Scientist: How can a small helical binder cover exposed tryptophans and leucines while satisfying the polar groups between them? That is the problem posed by this site on snaclec alboaggregin-B subunit beta, from Trimeresurus albolabris.

The target is: DCPSDWSSYDLYCYKVFQQRMNWEDAEQFCRQQHTGSHLLSFHSSEEVDFVVSKTLPILKADFVWIGLTDVWSACRLQWSDGTELKYNAWTAESECIASKTTDNQWWTRSCSRTYPFVCKLEV

The starting 63-residue minibinder is: GLSDYTIDEKIIMLVDFHQRIKYLLKKNNEAEDTGEIDPADQAELVELAIMFQEYFAAYKAKQ

Co-folded model of the target and the binder:
């Protein structure tokens, strides 16, 4: 079962935090809440629909952080011949991804901006 | 299916997904002043993000 005041979906637990933090601090805050918790990531379109429904009550902020940026920020890919992929766009990323609370469209915002956020935990 | 792709093909797909995601996000950001956001772009963004995560997990499993 999920921690108290966290919402359950499939094998995961979610909580929206209204405290405004920059992206990195929000990620660290999620990690501090429970072992294995991170900013929201996605495994299905149904999961996205569920999470979107939980972000709609956050009407005081324009955006909510989501964890998509951390999916590729640590990517170090090697071709089958062992040479490293020469593609630095994801490691040079200075923007993070947020969901706009009025329509749930995804936007880039400077990672230094402060927004509420969603933590995800696997049980 | 995803299991049909080689390691190199997965890398190509990951780069393509990332580039398409970045393009759609830029398009959304440019539409902020006009308010002309295409809802189909959001649906595509969600699908691309899911595919990226799936392909990256499959790439890591093959390493």
């Amino acid at each position: 079962d999920c921690p108290s005041d966290w919402s359950s979906y499939d094998l995961y637990c979610y909580k929206v935090f209204q405290q405004r933090m920059n992206w990195e601090d929000a990620e660290q805050f999620c990690r501090q809440q429970h072992t294995g918790s991170h900013l929201l990531s996605f495994h299905s379109s149904e999961e996205v629909d569920f999470v979107v429904s939980k972000t709609l009550p956050i009407l005081k902020a324009d955006f909510v952080w989501i964890g998509l940026t951390d999916v590729w920020s640590a990517c170090r890919l090697q071709w089958s011949d062992g040479t490293e992929l020469k593609y630095n766009a994801w490691t040079a990323e200075s923007e993070c991804i947020a969901s706009k609370t009025t329509d749930n469209q995804w936007w880039t915002r400077s990672c230094s901006r402060t927004y509420p956020f969603v933590c995800k935990l696997e049980v | 299916g995803l299991s049909d792709y080689t390691i190199d093909e997965k890398i190509i797909m990951l780069v393509d997904f990332h580039q398409r995601i970045k393009y759609l996000l830029k398009k959304n950001n440019e539409a902020e002043d006009t308010g002309e956001i295409d809802p189909a772009d959001q649906a595509e963004l969600v699908e691309l993000a899911i595919m990226f995560q799936e392909y990256f997990a499959a790439y890591k499993a093959k390493q």

Colleague: It lays two helices, joined by a loop, across target residues including Trp72, Trp79, Trp90 and Trp106. All structures and binding changes here are computed from predicted interfaces, not measured. Each variant mutates the baseline, meaning the best binder so far.

Scientist: What does K10L+D16L+F17Y+F56Y do?

Colleague: It is predicted to be harmful. Binder positions 10, 16 and 17 make no lasting target contact, and Tyr56 rests against target Cys75 and Leu77 as phenylalanine did. Elsewhere, binder Lys22 loses its salt bridge to target Glu93, which may contribute.

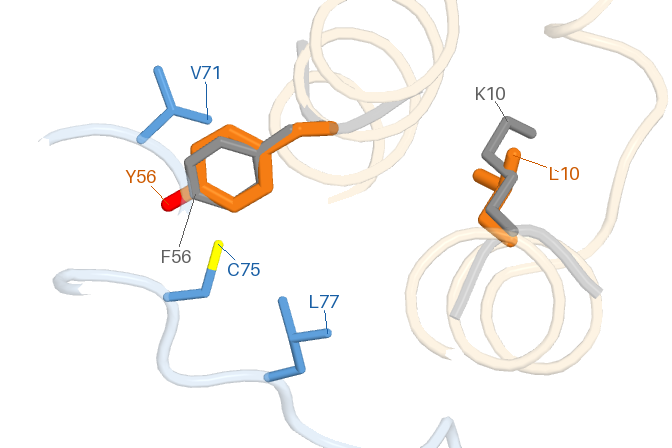
F56Y and K10L, with old side chains gray, new ones orange, and target Val71, Cys75 and Leu77 blue. The close-ups each come from a single predicted structure, whose polar contacts are dashed; the text counts only contacts that most of the models share.

Scientist: And Q19R+N28R+V46I+F56R?

Colleague: The modelled interaction gets stronger, making this the baseline. On the first helix, Arg28 keeps asparagine's hydrogen bond to the target's Trp106 backbone, adds one to Gln105, and lies against Gln105 and Trp107. Its length and polar tip plausibly suit that mixed surface, though no mutation is isolated. Binder Arg19 and Ile46 keep their predecessors' partners, while Arg56 loses target Leu77.

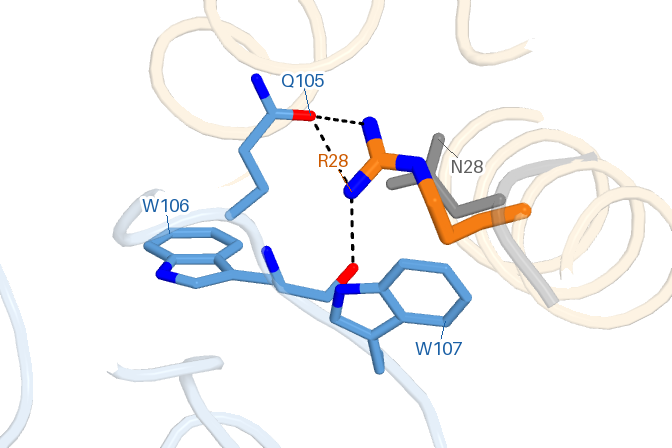
N28R beside target Gln105, Trp106 and Trp107.

Scientist: What about K10L+D16L+A43K?

Colleague: It is predicted to be beneficial, and all three carry forward. None steadily touches the target, although binder Phe52 regains target Cys75, so contacts explain little. K10L and D16L also appear in the losing first variant, suggesting that context matters.

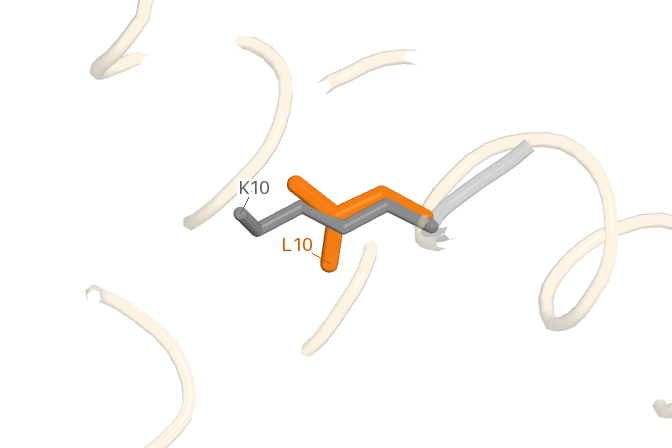
K10L, with no target residue near enough to draw.

Scientist: How does L14I+R19E+N29L+Y59L fare?

Colleague: It is predicted to bind worse. Binder Asn29 hydrogen-bonds to target Thr108, and binder Tyr59 to the target's Gln78 backbone. Leucine side chains can do neither and only graze the surface, probably outweighing Glu19's new hydrogen bond to target Tyr87. Position 14 stays peripheral.

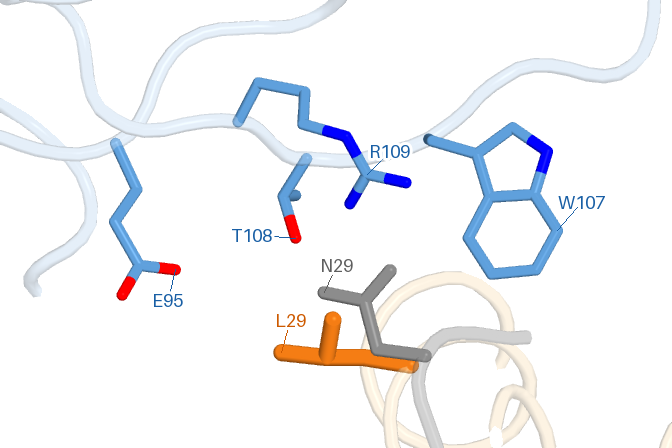
N29L near target Glu95, Trp107, Thr108 and Arg109.

Scientist: And V15M+I21V+N29M+I46D?

Colleague: That is predicted to be strongly deleterious, with no reliable placement of the binder. In the baseline, Ile46 covers target Val48 and Trp106, where burying a carboxylate is probably costly. But the other mutations alter residues touching target Tyr87, Trp72 and Thr108, so the cause is uncertain.

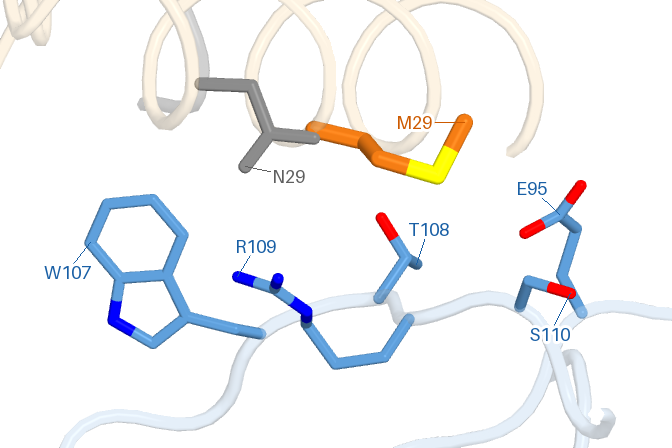
N29M with target Trp107, Thr108 and Arg109.

Scientist: What happens with D8N+R28V+N29Q+I50Y?

Colleague: It is expected to reduce affinity sharply, and its contacts cannot be trusted. Baseline Asp8 hydrogen-bonds to target Ser80, while Arg28 and Asn29 hold the target strand from Gln105 to Thr108. Polar anchors at both ends of the first helix may therefore be disturbed, even as position 50 gains bulk.

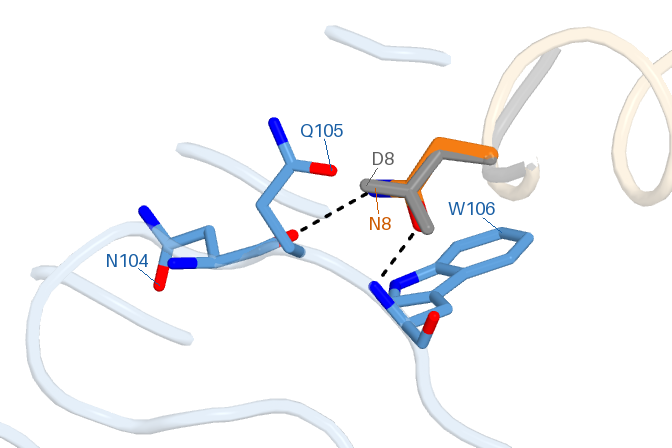
D8N, with the old binder laid onto the new pose, near target Asn104, Gln105 and Trp106.

Scientist: And D8L+E32D+I50Y+F52L?

Colleague: The modelled interaction gets much weaker, leaving no dependable arrangement. Leu8 cannot reproduce aspartate's bonds to target Ser80, and the shorter Asp32 may miss target Arg109. Position 52 also gives up the ring that fits against target Val71, Trp72 and Trp90. Any of these, or Tyr50, could matter.

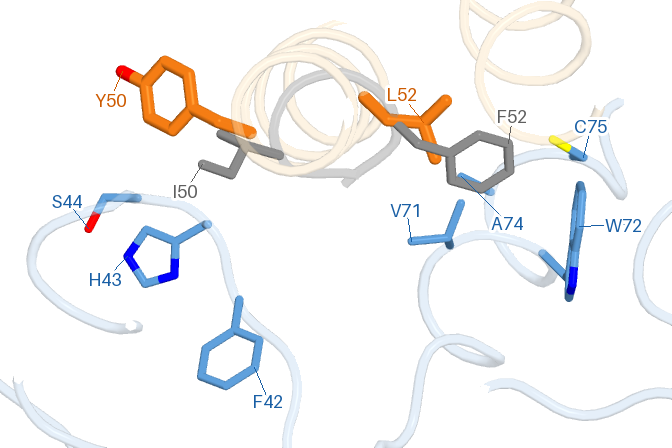
F52L and I50Y with target His43, Ser44, Val71 and Trp72.

Scientist: What does F17R+I37Y+D38S give?

Colleague: It is predicted to be deleterious. In the loop, Tyr37 keeps isoleucine's contact with target Trp107, adds Gln105 and hydrogen-bonds to Lys100. Binder Ser38 only brushes the target, and Arg17 has no steady partner. Meanwhile, binder His18 and Ile21 stop packing against target Trp72, perhaps outweighing the loop's gains.

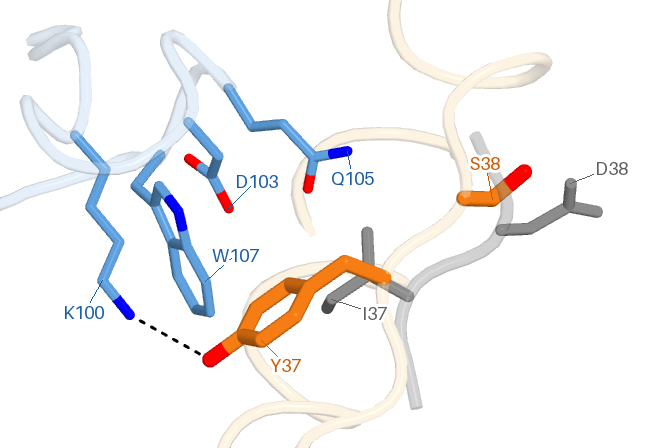
I37Y and D38S near target Lys100, Gln105 and Trp107.

Scientist: And F17R+E36G+I37Y?

Colleague: This is expected to reduce affinity. Tyr37 trades target Trp107 for Gln105, and binder Val15 loses target Leu85, but other contacts form. Positions 17 and 36 remain off the interface, so the contacts offer no clear explanation.

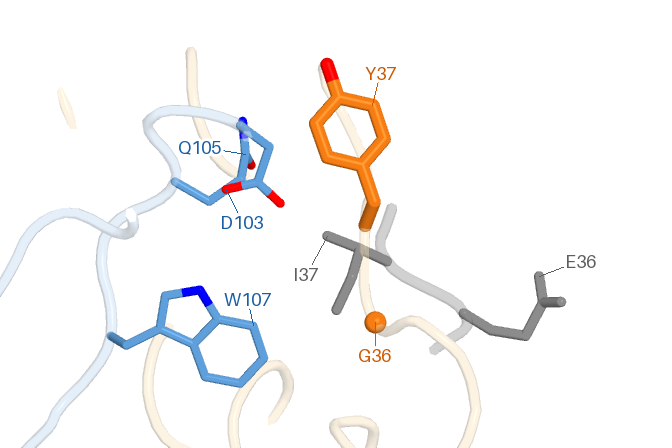
I37Y and E36G near target Asp103, Gln105 and Trp107.

Scientist: How about I7K+H18F+A49V+R56Y?

Colleague: It is predicted to bind far worse, with no credible docking. Baseline His18 sits among target aromatics and hydrogen-bonds to Trp72 and Tyr87, which phenylalanine's ring cannot do. Valine may also crowd the space binder Ala49 fills against target Leu68 and Trp106. Effects at positions 7 and 56 cannot be separated out.

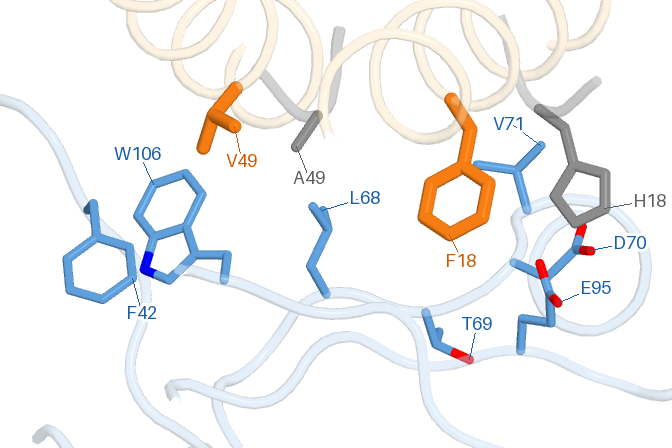
H18F and A49V with target Leu68, Val71 and Trp106.

Scientist: And E30D+E36G+I37Y+D38S?

Colleague: It is expected to enhance affinity and becomes the baseline. Tyr37 again swaps target Trp107 for Gln105, while the other mutated residues make little or no contact. Binder Asp33 gains a salt bridge to target Lys100, and binder Asn29 a bond to the target's Thr108 backbone, although binder Arg28 loses its backbone bond. The loop may be settling differently. Both losing Tyr37 variants contain F17R, which makes it suspect, but they also lack this full combination.

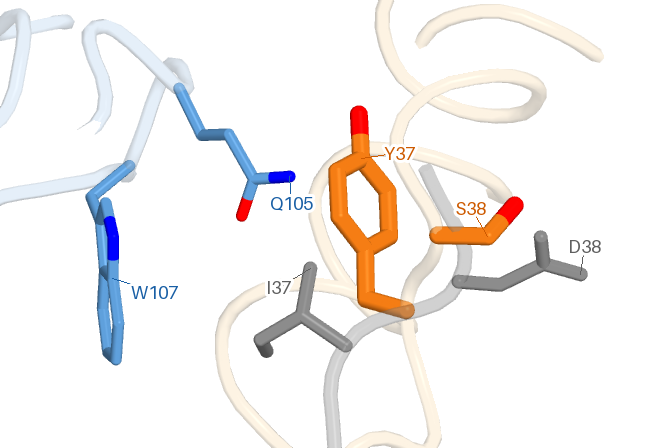
I37Y and D38S beside target Gln105 and Trp107.

Scientist: What comes of I11V+R28N+N29D+Y37G?

Colleague: It is predicted to be very harmful. The smaller Val11 loses target Leu85. Asn28 exchanges target Gln105 and Trp107 for a bond to the Trp106 backbone, and Gly37 meets target Gln105 only through a backbone hydrogen bond. Asp29 preserves asparagine's contacts, but the salt bridge to target Lys100 disappears. Lost side-chain coverage plausibly outweighs gains elsewhere.

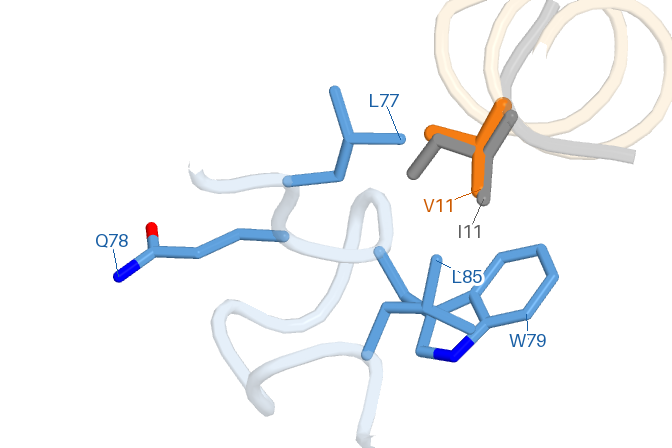
I11V with target Leu77, Trp79 and Leu85.

Scientist: And H18Y+R19F+Q53N+Y59F?

Colleague: The modelled interaction gets far weaker, and the binder's position becomes uncertain. Tyrosine may be too large for the His18 site, and Phe19 changes a partner of target Tyr87. Shortening binder Gln53 and removing Tyr59's hydroxyl threaten their respective bonds to the target backbone at Phe42 and Gln78.

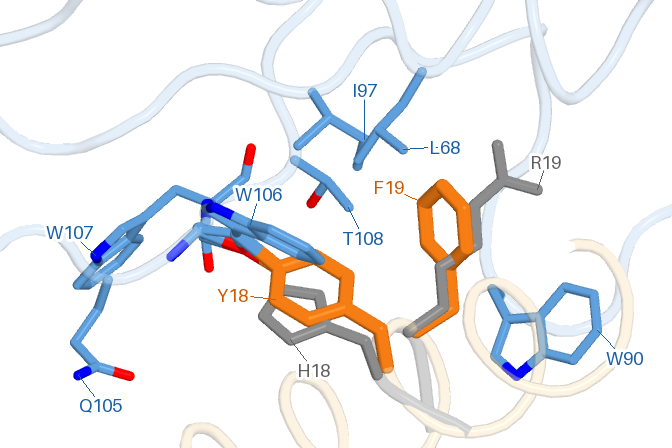
H18Y and R19F, with the old binder laid onto the new pose, near target Trp90, Trp106 and Trp107.

Scientist: What about L14I+L25V+I50H+F52M?

Colleague: It is predicted to be severely deleterious, without a trustworthy complex. Baseline Leu25 reaches target Ile97, Trp106 and Thr108, and valine is both shorter and less suited to helices. Losing binder Phe52's ring may compound that, though the mutations at 14 and 50 could contribute.

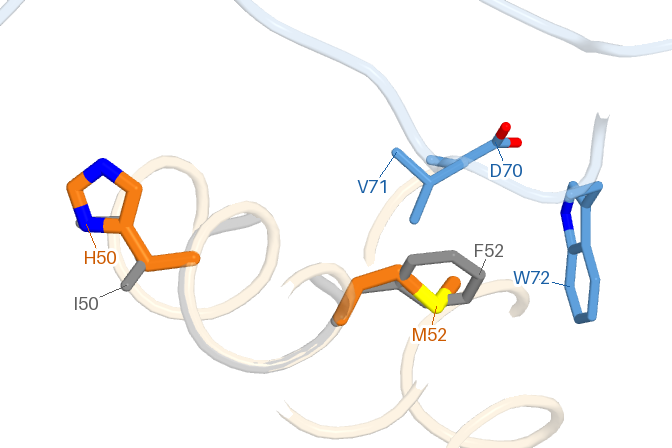
F52M and I50H, with the old binder laid onto the new pose, near target Asp70, Val71 and Trp72.

Scientist: And H18I+R28Y+Y59E?

Colleague: That is expected to reduce affinity greatly, and the new geometry is unresolved. Ile18 cannot make histidine's bond to target Tyr87, Tyr28 lacks arginine's flexibility near target Gln105, and Glu59 would bring charge beside target Leu77. Each is a plausible cause.

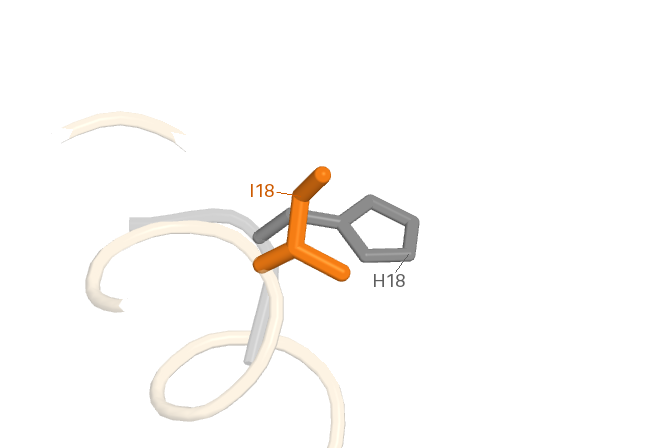
H18I, with the old binder laid onto the new pose and no target residue near enough to draw.

Scientist: How does I11V+E32I+I50Y+R56L fare?

Colleague: It is predicted to bind worse. Val11 loses target Leu77, Tyr50 loses target Ser44, and Ile32 has no steady partner. Leu56 settles against target Cys75, apparently too little compensation, especially as the bridge to target Lys100 also goes. The binder remains placed, so Tyr50 need not abolish docking.

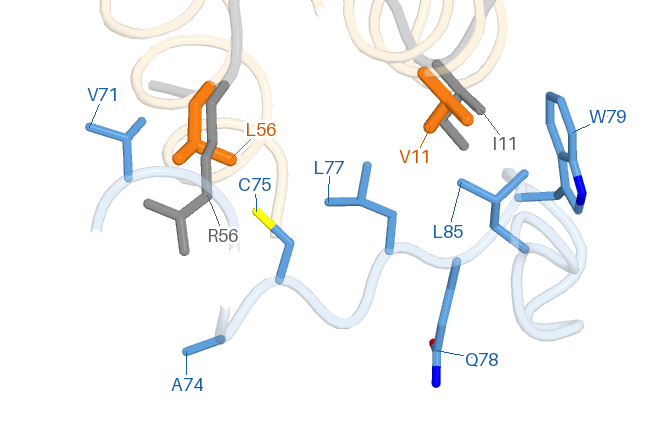
I11V and R56L with target Cys75, Leu77, Trp79 and Leu85.

Scientist: Which design is best overall?

Colleague: The one combining Q19R+N28R+V46I+F56R, K10L+D16L+A43K and E30D+E36G+I37Y+D38S. It is predicted to bind far better than the start, with moderate confidence in its interface.

Its sequence is: GLSDYTIDELIIMLVLFHRRIKYLLKKRNDAEDTGGYSPADQKELIELAIMFQEYRAAYKAKQ

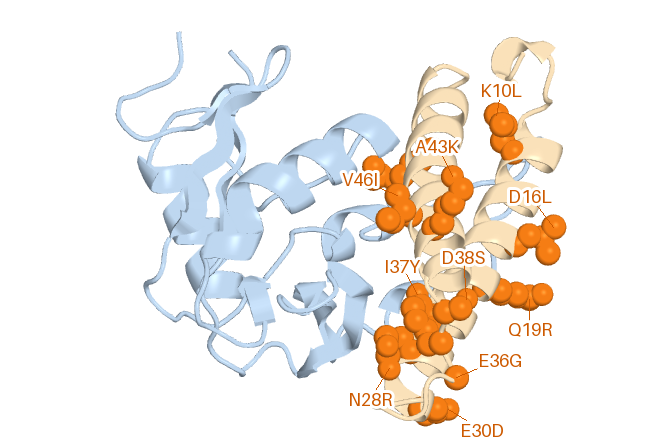
The final complex, with target pale blue, binder pale orange and side chains changed from the start as orange spheres.

Scientist: So what does this target want?

Colleague: The predictions favor nonpolar coverage secured by hydrogen bonds, although grouped mutations leave individual preferences inferred. For coverage, that means binder Ile11 against target Leu77, Trp79 and Leu85, an aromatic at 52 against target Trp72 and Trp90, and binder Leu25, Ile46 and a small Ala49 around target Trp106.

For polar contacts, they favor binder Asp8 at target Ser80, a compact His18 at target Tyr87, a long Arg28 at target Gln105, Asn29 at target Thr108 and Asp33 at target Lys100. Binder Gln42, Gln53 and Tyr59 bond to the target backbone. The predictions argue against shrinking the packing residues, putting charge on nonpolar patches, or replacing hydrogen-bonding side chains with purely hydrophobic ones.